A tryptophan on a loop near the target's C-terminus is the landmark of this site, with the starting binder's hydrophobic side chains gathered around it. The target is a polymerase beta nucleotidyltransferase domain-containing protein from Methanosarcinales, possibly just one domain of it, and the binder is a 91-residue miniprotein. All structures and binding effects here come from prediction, not laboratory measurement.

Target: MKNMLKNMELIKQKEYCIPIEEYFEIVAKKVDVYAVLLFGSVARGNAKPFRSYESDIDIIVVINDIPLDLGKRMLYKIDVESGTQSRVQAIWMTPKELEEHIEAKSDYILEAFESGIILFDPEGFIQQKRSDLFIELKTKGVSRLKWGWSWNIKAGEVVEM

Starting binder: MKVKLSEDGKLYLLENNGFSEEDKKAFLKAFSNRKIGEAGLFMYESELFGSQYIFLSSDGRLIKFNADDEEAKKIYEKLKKDPDSDLEELK

Computed backbone of the complex, before any changes:
């Protein structure tokens, strides 16, 4: 009950649901998954056809109790993910690391929060961080385009992007 | 990364610990050593998310996007061929 994926009905291309469900079932039995956010083309509903194997399935998996050493984490992740499909491209991070990525506006975080689907978030952590981020962006005049993000920047201003 | 827009419309890189010397030179060429009013396009590789693009339009709008996305790739190719593309049409 508490370890059930949510919002799976929002995934328009339904065949992609199967590897995601399998991933969560395998991993959630071995580690305490804090949250899961689906992003990328599958979340937007414009992935290549499932049977073409041209699109990966991109998820952020938030886990408290994982090695901080990235080398040890990589080995641990490989062991825990044994039996999952390689098409599922999971990015593992702690809650603190996610907060750091949000503050830094790191790589895909704006895209993941804008177009992503929250699949697991029993403590409301992702939802709260997403809400806070969008309030900040609105205050700063940052605009979402179909294909990216636009800054209202004036001469002399510094932007973290 | 952290960037600054100068009074004369040039973009300067203030902070990024992950850039190679080649990336820094490319950034300067795209944004700092360009003529005023020229569009600039810069690409760098992210370890986690692949190619990231920063576009500064001829009218001074600053845009970040990703080329690994199918739609972002179309935008990249269009901007590469025609850097003066109407950004409202890409919206």
């Amino acid at each position: 009950m508490k370890n059930m994926l949510k919002n799976m009905e929002l995934i328009k291309q339904k065949e992609y649901c199967i590897p995601i469900e399998e991933y969560f079932e395998i991993v959630a039995k071995k580690v305490d998954v804090y949250a899961v956010l689906l992003f990328g083309s599958v979340a937007r509903g414009n992935a290549k056809p499932f049977r073409s194997y041209e699109s990966d399935i991109d998820i952020i998996v938030v886990i408290n109790d994982i090695p901080l050493d990235l080398g040890k984490r990589m080995l641990y992740k490989i062991d825990v993910e044994s039996g999952t499909q390689s098409r599922v491209q999971a990015i593992w991070m702690t809650p603190k690391e996610l907060e750091e990525h949000i503050e830094a506006k790191s790589d895909y975080i704006l895209e993941a929060f804008e177009s992503g689907i929250i699949l697991f978030d029993p403590e409301g952590f992702i939802q709260q961080k997403r809400s806070d981020l969008f309030i900040e962006l609105k205050t700063k005049g940052v605009s979402r385009l179909k294909w990216g993000w636009s800054w209202n920047i004036k001469a002399g201003e510094v932007v973290e992007m | 990364m952290k960037v600054k827009l100068s009074e004369d419309g040039k973009l300067y890189l203030l902070e990024n610990n992950g850039f190679s010397e080649e990336d820094k030179k490319a950034f300067l060429k795209a944004f700092s050593n360009r003529k005023i009013g020229e569009a600039g396009l810069f690409m760098y590789e992210s370890e986690l998310f692949g190619s990231q693009y920063i576009f500064l339009s001829s009218d001074g709008r600053l845009i970040k996007f990703n080329a690994d996305d199918e739609e972002a790739k179309k935008i990249y190719e269009k901007l590469k061929k025609d850097p003066d593309s109407d950004l409202e049409e890409l919206k």

That tryptophan is the target's Trp147. The binder also pairs its backbone with the target's strands at Trp149–Trp151 and Gly156–Val159. Each candidate edits the current lead, initially the starting binder, and edited residues always belong to the binder.

## Candidate 1: Phe49Asn and Ile75Phe

Strand residue Phe49 rests against the target's Phe39, Ile91, Asp107 and Tyr108, and helix residue Ile75 against its Trp147. The variant's predicted grip loosens. Asn49 only grazes the target's Ser106–Tyr108, and Phe75 makes no lasting contact. Losing hydrophobic packing at either position could explain it.

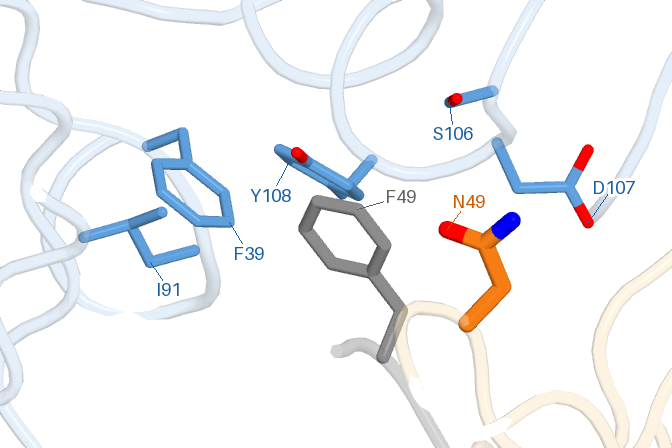
Phe49Asn near the target's Phe39, Ile91 and Tyr108, with the old side chain gray, the new one orange and target residues blue. Each close-up shows one of several predicted models, with close polar atoms joined by dashes; the text follows the consensus of the predictions, so the two can differ.

## Candidate 2: Glu7Arg and Arg61Trp

Glu7, in a loop, contacts the target's Ala155, while strand residue Arg61 brushes its Ser150. One would expect this variant to bind more weakly than the current lead. It has no reliable pose, so the charge reversal and the bulky ring cannot be judged separately.

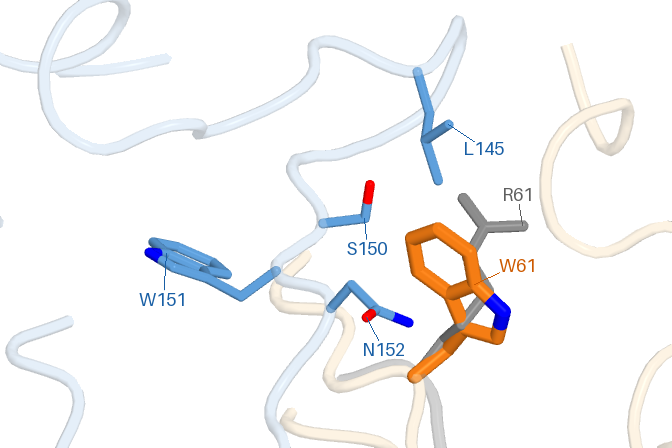
Arg61Trp with the target's Leu145, Ser150, Trp151 and Asn152.

## Candidate 3: Ile63Leu

Ile63 sits in a strand, against the target's Leu145, Trp147 and Ser150. This one is a drop, predicted to bind worse, and its placement becomes uncertain. Leucine is just as large and about as greasy, so shape probably matters: isoleucine's branch near the backbone favors a strand and may fit this patch better.

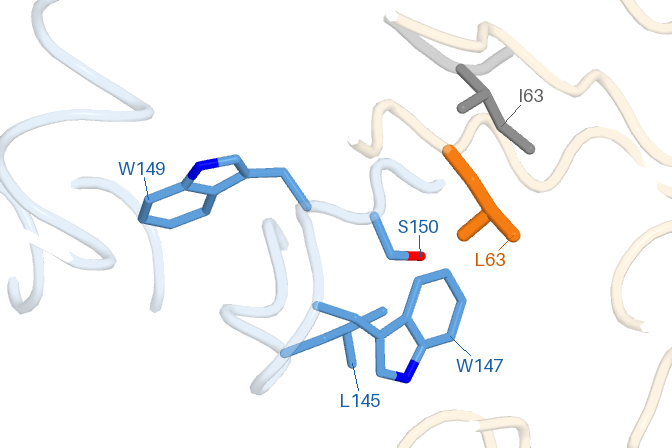
Ile63Leu among the target's Leu145, Trp147, Trp149 and Ser150.

## Candidate 4: Ile54Leu and Arg61Ala

Both are strand positions: Ile54 meets the target's Met161, and Arg61 skims its Ser150. Computed affinity turns out essentially unchanged. Leu54 still meets Met161, and Ala61 grazes the target's Trp151. The isoleucine-to-leucine swap is tolerated here, and the arginine appears dispensable. The current lead stays.

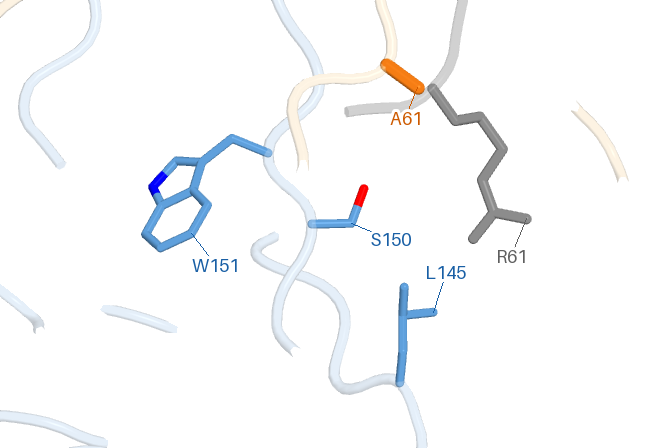
Arg61Ala beside the target's Leu145, Ser150 and Trp151.

## Candidate 5: Glu7Thr and Glu71Asp

Glu7 lies against the target's Ala155, and helix residue Glu71 just reaches its Lys146. Modelled against the target, the variant shows no real change in affinity and is not kept. Thr7 retains a light touch on Ala155, Asp71 has no steady partner, and the binder's Tyr44 picks up the target's Asp107. Both glutamates look peripheral.

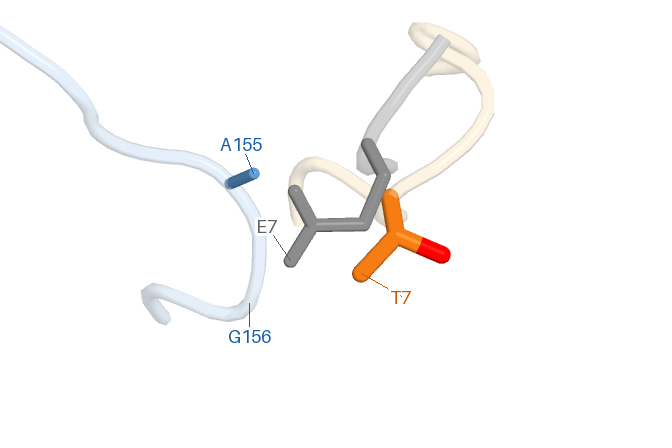
Glu7Thr next to the target's Ala155 and Gly156.

## Candidate 6: Leu14Met and Leu87Ile

Strand residue Leu14 covers the target's Val158, and loop residue Leu87 leans on its Trp147. The predicted grip neither tightens nor loosens, so the current lead stands. Met14 loses its contact, while Ile87 packs against the target's Leu145 and Trp147 and makes a backbone hydrogen bond to the latter. The loss and gain may cancel, or both may be minor.

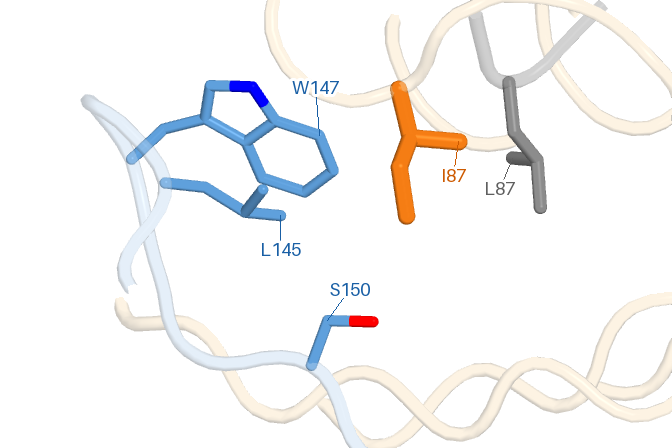
Leu87Ile near the target's Leu145, Trp147 and Ser150, with the old binder laid onto the new pose.

## Candidate 7: Lys64Gln and Asp68Tyr

Strand residue Lys64 pairs its backbone with the target's Trp149, lies against Trp151 and Met161, and hydrogen-bonds to Met161's backbone. Loop residue Asp68 has no regular partner. Binding is expected to be about as tight as the current lead's, and neither edit is kept.

Gln64 preserves the pairing but turns toward the target's Asp107 and the backbone of Lys105. Tyr68 only skims the target's Arg44 and Glu111. A long, neutral hydrogen-bonding side chain can apparently stand in for lysine.

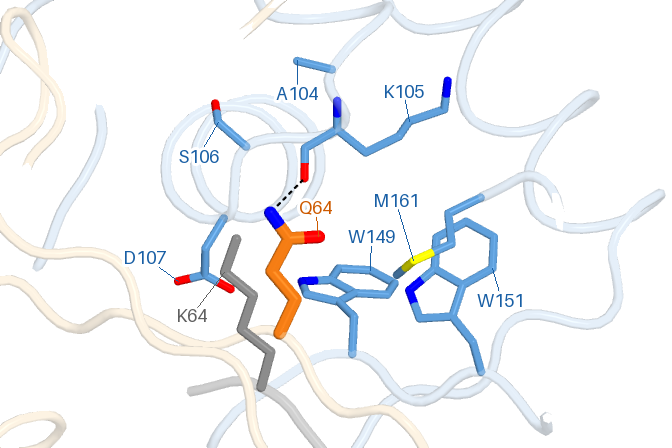
Lys64Gln with the target's Lys105, Asp107, Trp149, Trp151 and Met161.

## Candidate 8: Glu47Pro and Lys64Ala

Loop residue Glu47 makes no consistent contact, whereas Lys64 engages the target's Trp149, Trp151 and Met161. The prediction says drop: weaker binding, with no trustworthy pose. Alanine lacks the reach and polar tip that lysine and glutamine share, but proline could equally be distorting the loop.

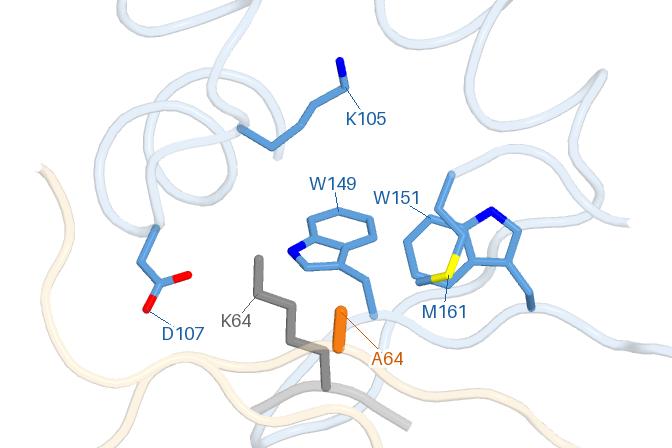
Lys64Ala near the target's Trp149, Trp151 and Met161.

## Candidate 9: Leu48Ile and Leu62Asp

Leu48, in a loop, has no steady partner. Strand residue Leu62 pairs its backbone with the target's Trp151 and nestles against Ile153 and Met161. Predicted affinity comes out much lower, and the binder finds no convincing placement. I suspect the aspartate, since burying a charge among hydrophobic groups is costly, though neither edit is tested alone.

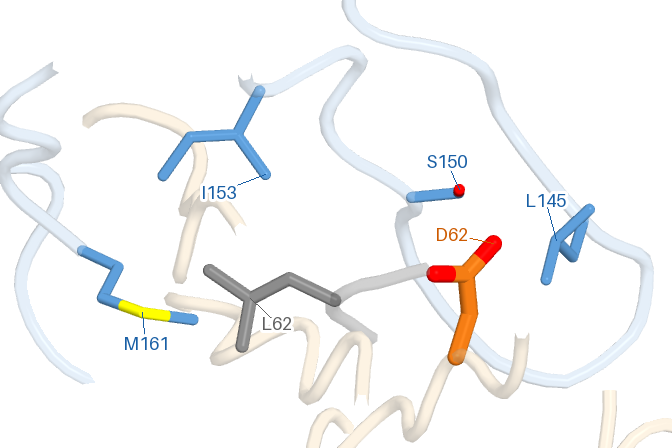
Leu62Asp near the target's Ile153 and Met161, with the variant laid onto the earlier design's pose.

## Candidate 10: Phe49Tyr and Lys64Phe

Phe49 contacts the target's Phe39, Ile91, Asp107 and Tyr108, while Lys64 runs along its Trp151 and Met161. The model gives a loss in affinity and no dependable pose. Tyrosine adds a hydroxyl to largely nonpolar surroundings, and phenylalanine replaces a flexible polar chain with a rigid ring. Either could be responsible.

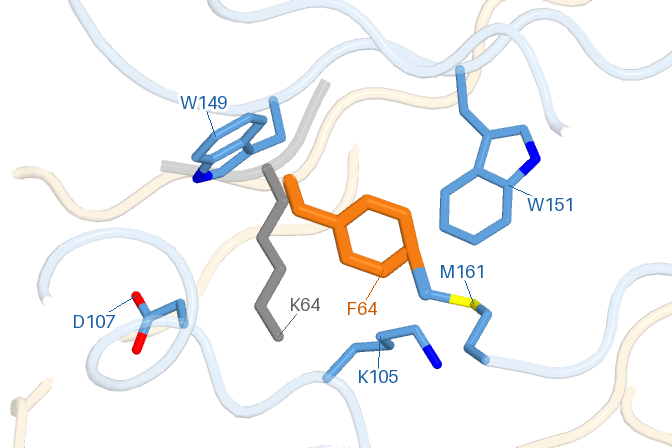
Lys64Phe with the target's Lys105, Asp107, Trp151 and Met161.

## Candidate 11: Ser46Asp and Asn66Ser

Neither Ser46, in a strand, nor Asn66, in a loop, has a lasting target contact. The modelled grip tightens, and this variant becomes the current lead.

Asp46 lightly touches the target's His101, and Ser66 its Asp107 and Tyr108. More changes nearby: the binder's Leu48 and Phe49 now pack against the target's His101, and Phe49 also reaches Ile109, while the binder's Ile54 contact and Lys64 hydrogen bond to the target's Met161 disappear. The pair may help by reseating the binder toward the target's helices.

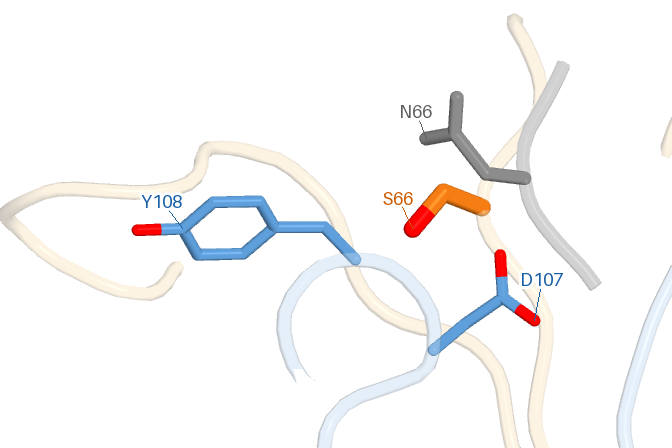
Asn66Ser beside the target's Asp107 and Tyr108.

## Candidate 12: Leu56Tyr

Strand residue Leu56 makes glancing contact with the target's Ile153. One would expect this variant to bind about as tightly as the current lead, which stays. Tyr56 also just skims Ile153, so the larger ring seems to find nothing more to cover.

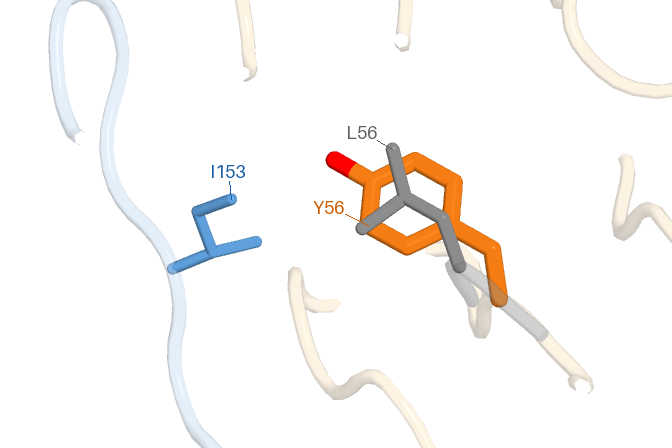
Leu56Tyr next to the target's Ile153.

## Candidate 13: Asn17Met

Loop residue Asn17 brushes Ala104 on a target helix. This is a keeper, predicted to bind better, and it becomes the current lead. Met17 still only brushes Ala104, so its own contacts do not explain the gain. Elsewhere, the binder's Ser66 gains a hydrogen bond to the target's Asp107, and its Lys2 meets the target's Glu160, while a few other contacts fade.

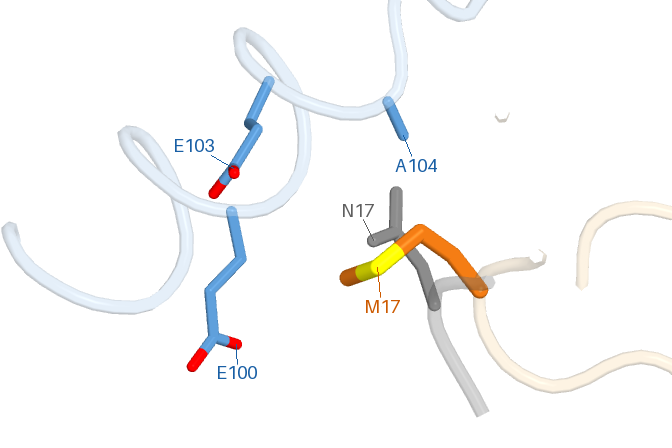
Asn17Met facing the target's Glu100, Glu103 and Ala104.

## Candidate 14: Phe49Met

In the current lead, Phe49 sits against the target's Ile91, His101 and Tyr108. Computed affinity turns out lower. Of those partners, Met49 keeps only Tyr108. Because this edit stands alone, it suggests that hydrophobicity is not enough, and that a broad, flat ring spans the pocket better than a flexible chain.

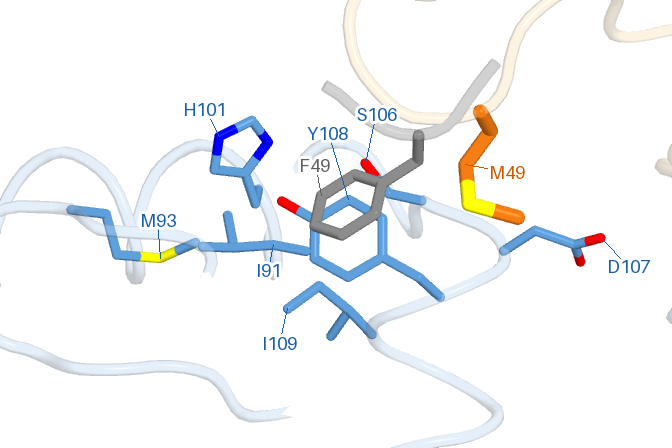
Phe49Met among the target's Ile91, Met93, His101, Tyr108 and Ile109.

## Candidate 15: Met17Pro and Gly18Ile

In the same binder loop, Met17 grazes the target's Ala104 and Gly18 has no steady contact. Modelled against the target, the variant shows a large gain in affinity and takes over as the current lead.

Pro17 packs against the target's Glu100, Glu103 and Ala104, and Ile18 against Glu100, His101 and Ala104. The binder's Met1 also gains contacts with the target's Glu103 and Ala104. Proline may stiffen the loop while isoleucine supplies surface that glycine lacks, together covering the small alanine and the nonpolar stems of the glutamates. The credit belongs to the pair.

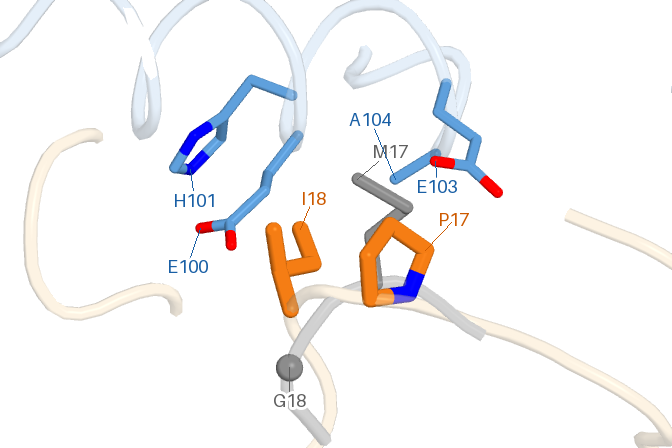
Met17Pro and Gly18Ile against the target's Glu100, His101, Glu103 and Ala104, with the old binder laid onto the new pose.

## Candidate 16: Gln52Ser and Asp69Ser

Strand residue Gln52 contacts and hydrogen-bonds to the target's Ser106 and Asp107, and helix residue Asp69 hydrogen-bonds to its Tyr108. The predicted grip holds about level, and the current lead stays. Ser52 makes a hydrogen bond to Asp107, while Ser69 loses touch. The lost bonds may be worth little because water can replace them.

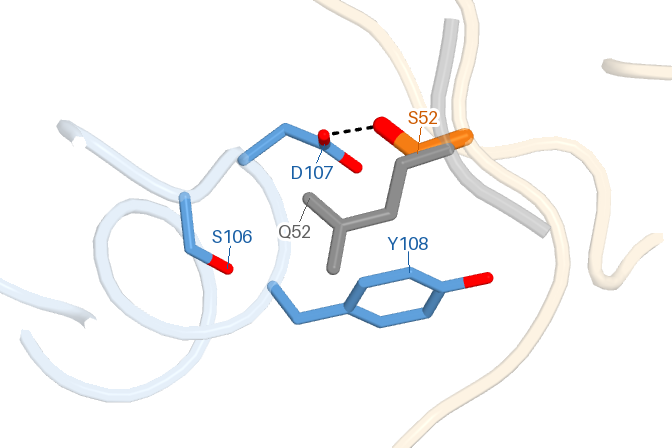
Gln52Ser with the target's Ser106, Asp107 and Tyr108.

## Candidate 17: Leu14Pro and Phe49Ile

Leu14 rests on the target's Val158. Phe49 now packs among the target's Ile60, Ile91, Met93, His101, Tyr108 and Ile109, with a backbone hydrogen bond to Tyr108. One would expect this variant to bind far more weakly.

Pro14 loses its contact, and Ile49 keeps only Ile91, His101 and Tyr108. Isoleucine probably underfills the pocket. Met14 also lets go of Val158 in a variant with no predicted penalty, so any harm from proline more likely comes from disrupting the binder's strand.

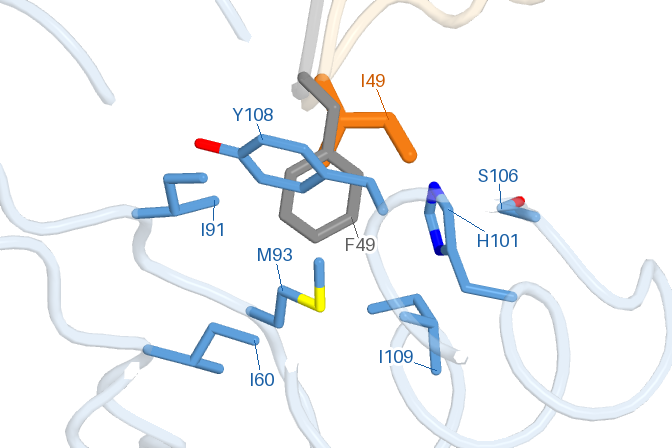
Phe49Ile among the target's Ile60, Ile91, Met93, His101, Tyr108 and Ile109.

## The overall best design

Candidate 15 is the best, predicted to bind far better than the starting binder and with a confidently modelled interface. Relative to the start, it carries Asn17Pro, Gly18Ile, Ser46Asp and Asn66Ser.

Final binder: MKVKLSEDGKLYLLENPIFSEEDKKAFLKAFSNRKIGEAGLFMYEDELFGSQYIFLSSDGRLIKFSADDEEAKKIYEKLKKDPDSDLEELK

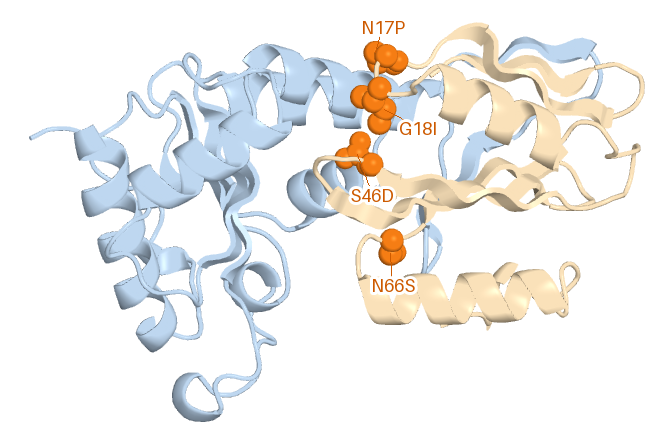
The final complex, with the target pale blue, the binder pale orange and side chains that differ from the start as orange spheres.

The predictions favor a binder that keeps its backbone pairing with the target's strands and surrounds the target's Trp147 with hydrophobic side chains: Ile63, Phe65, Ile75, Leu79, Leu87 and Leu90. Binder position 63 prefers isoleucine to leucine, and position 62 appears to need a nonpolar residue beside the target's Met161. Position 64 seems to suit a long polar side chain, with Lys64 forming a salt bridge to the target's Asp107 in the final model.

On the helical side, they favor phenylalanine at binder position 49, between the target's Ile91, His101 and Tyr108, and the compact nonpolar Pro17–Ile18 pair over the target's Glu100–Ala104. Asp46, which ends up hydrogen-bonded to the target's His101, and Ser66 are favored together.

The predictions argue against replacing the binder's Phe49 and, less certainly because those edits come in pairs, against a charge at 62, alanine or phenylalanine at 64, and proline in the strand at 14. Added bulk at 56 brings no predicted gain, and the hydrogen bonds of Gln52 and Asp69 can be trimmed at little predicted cost.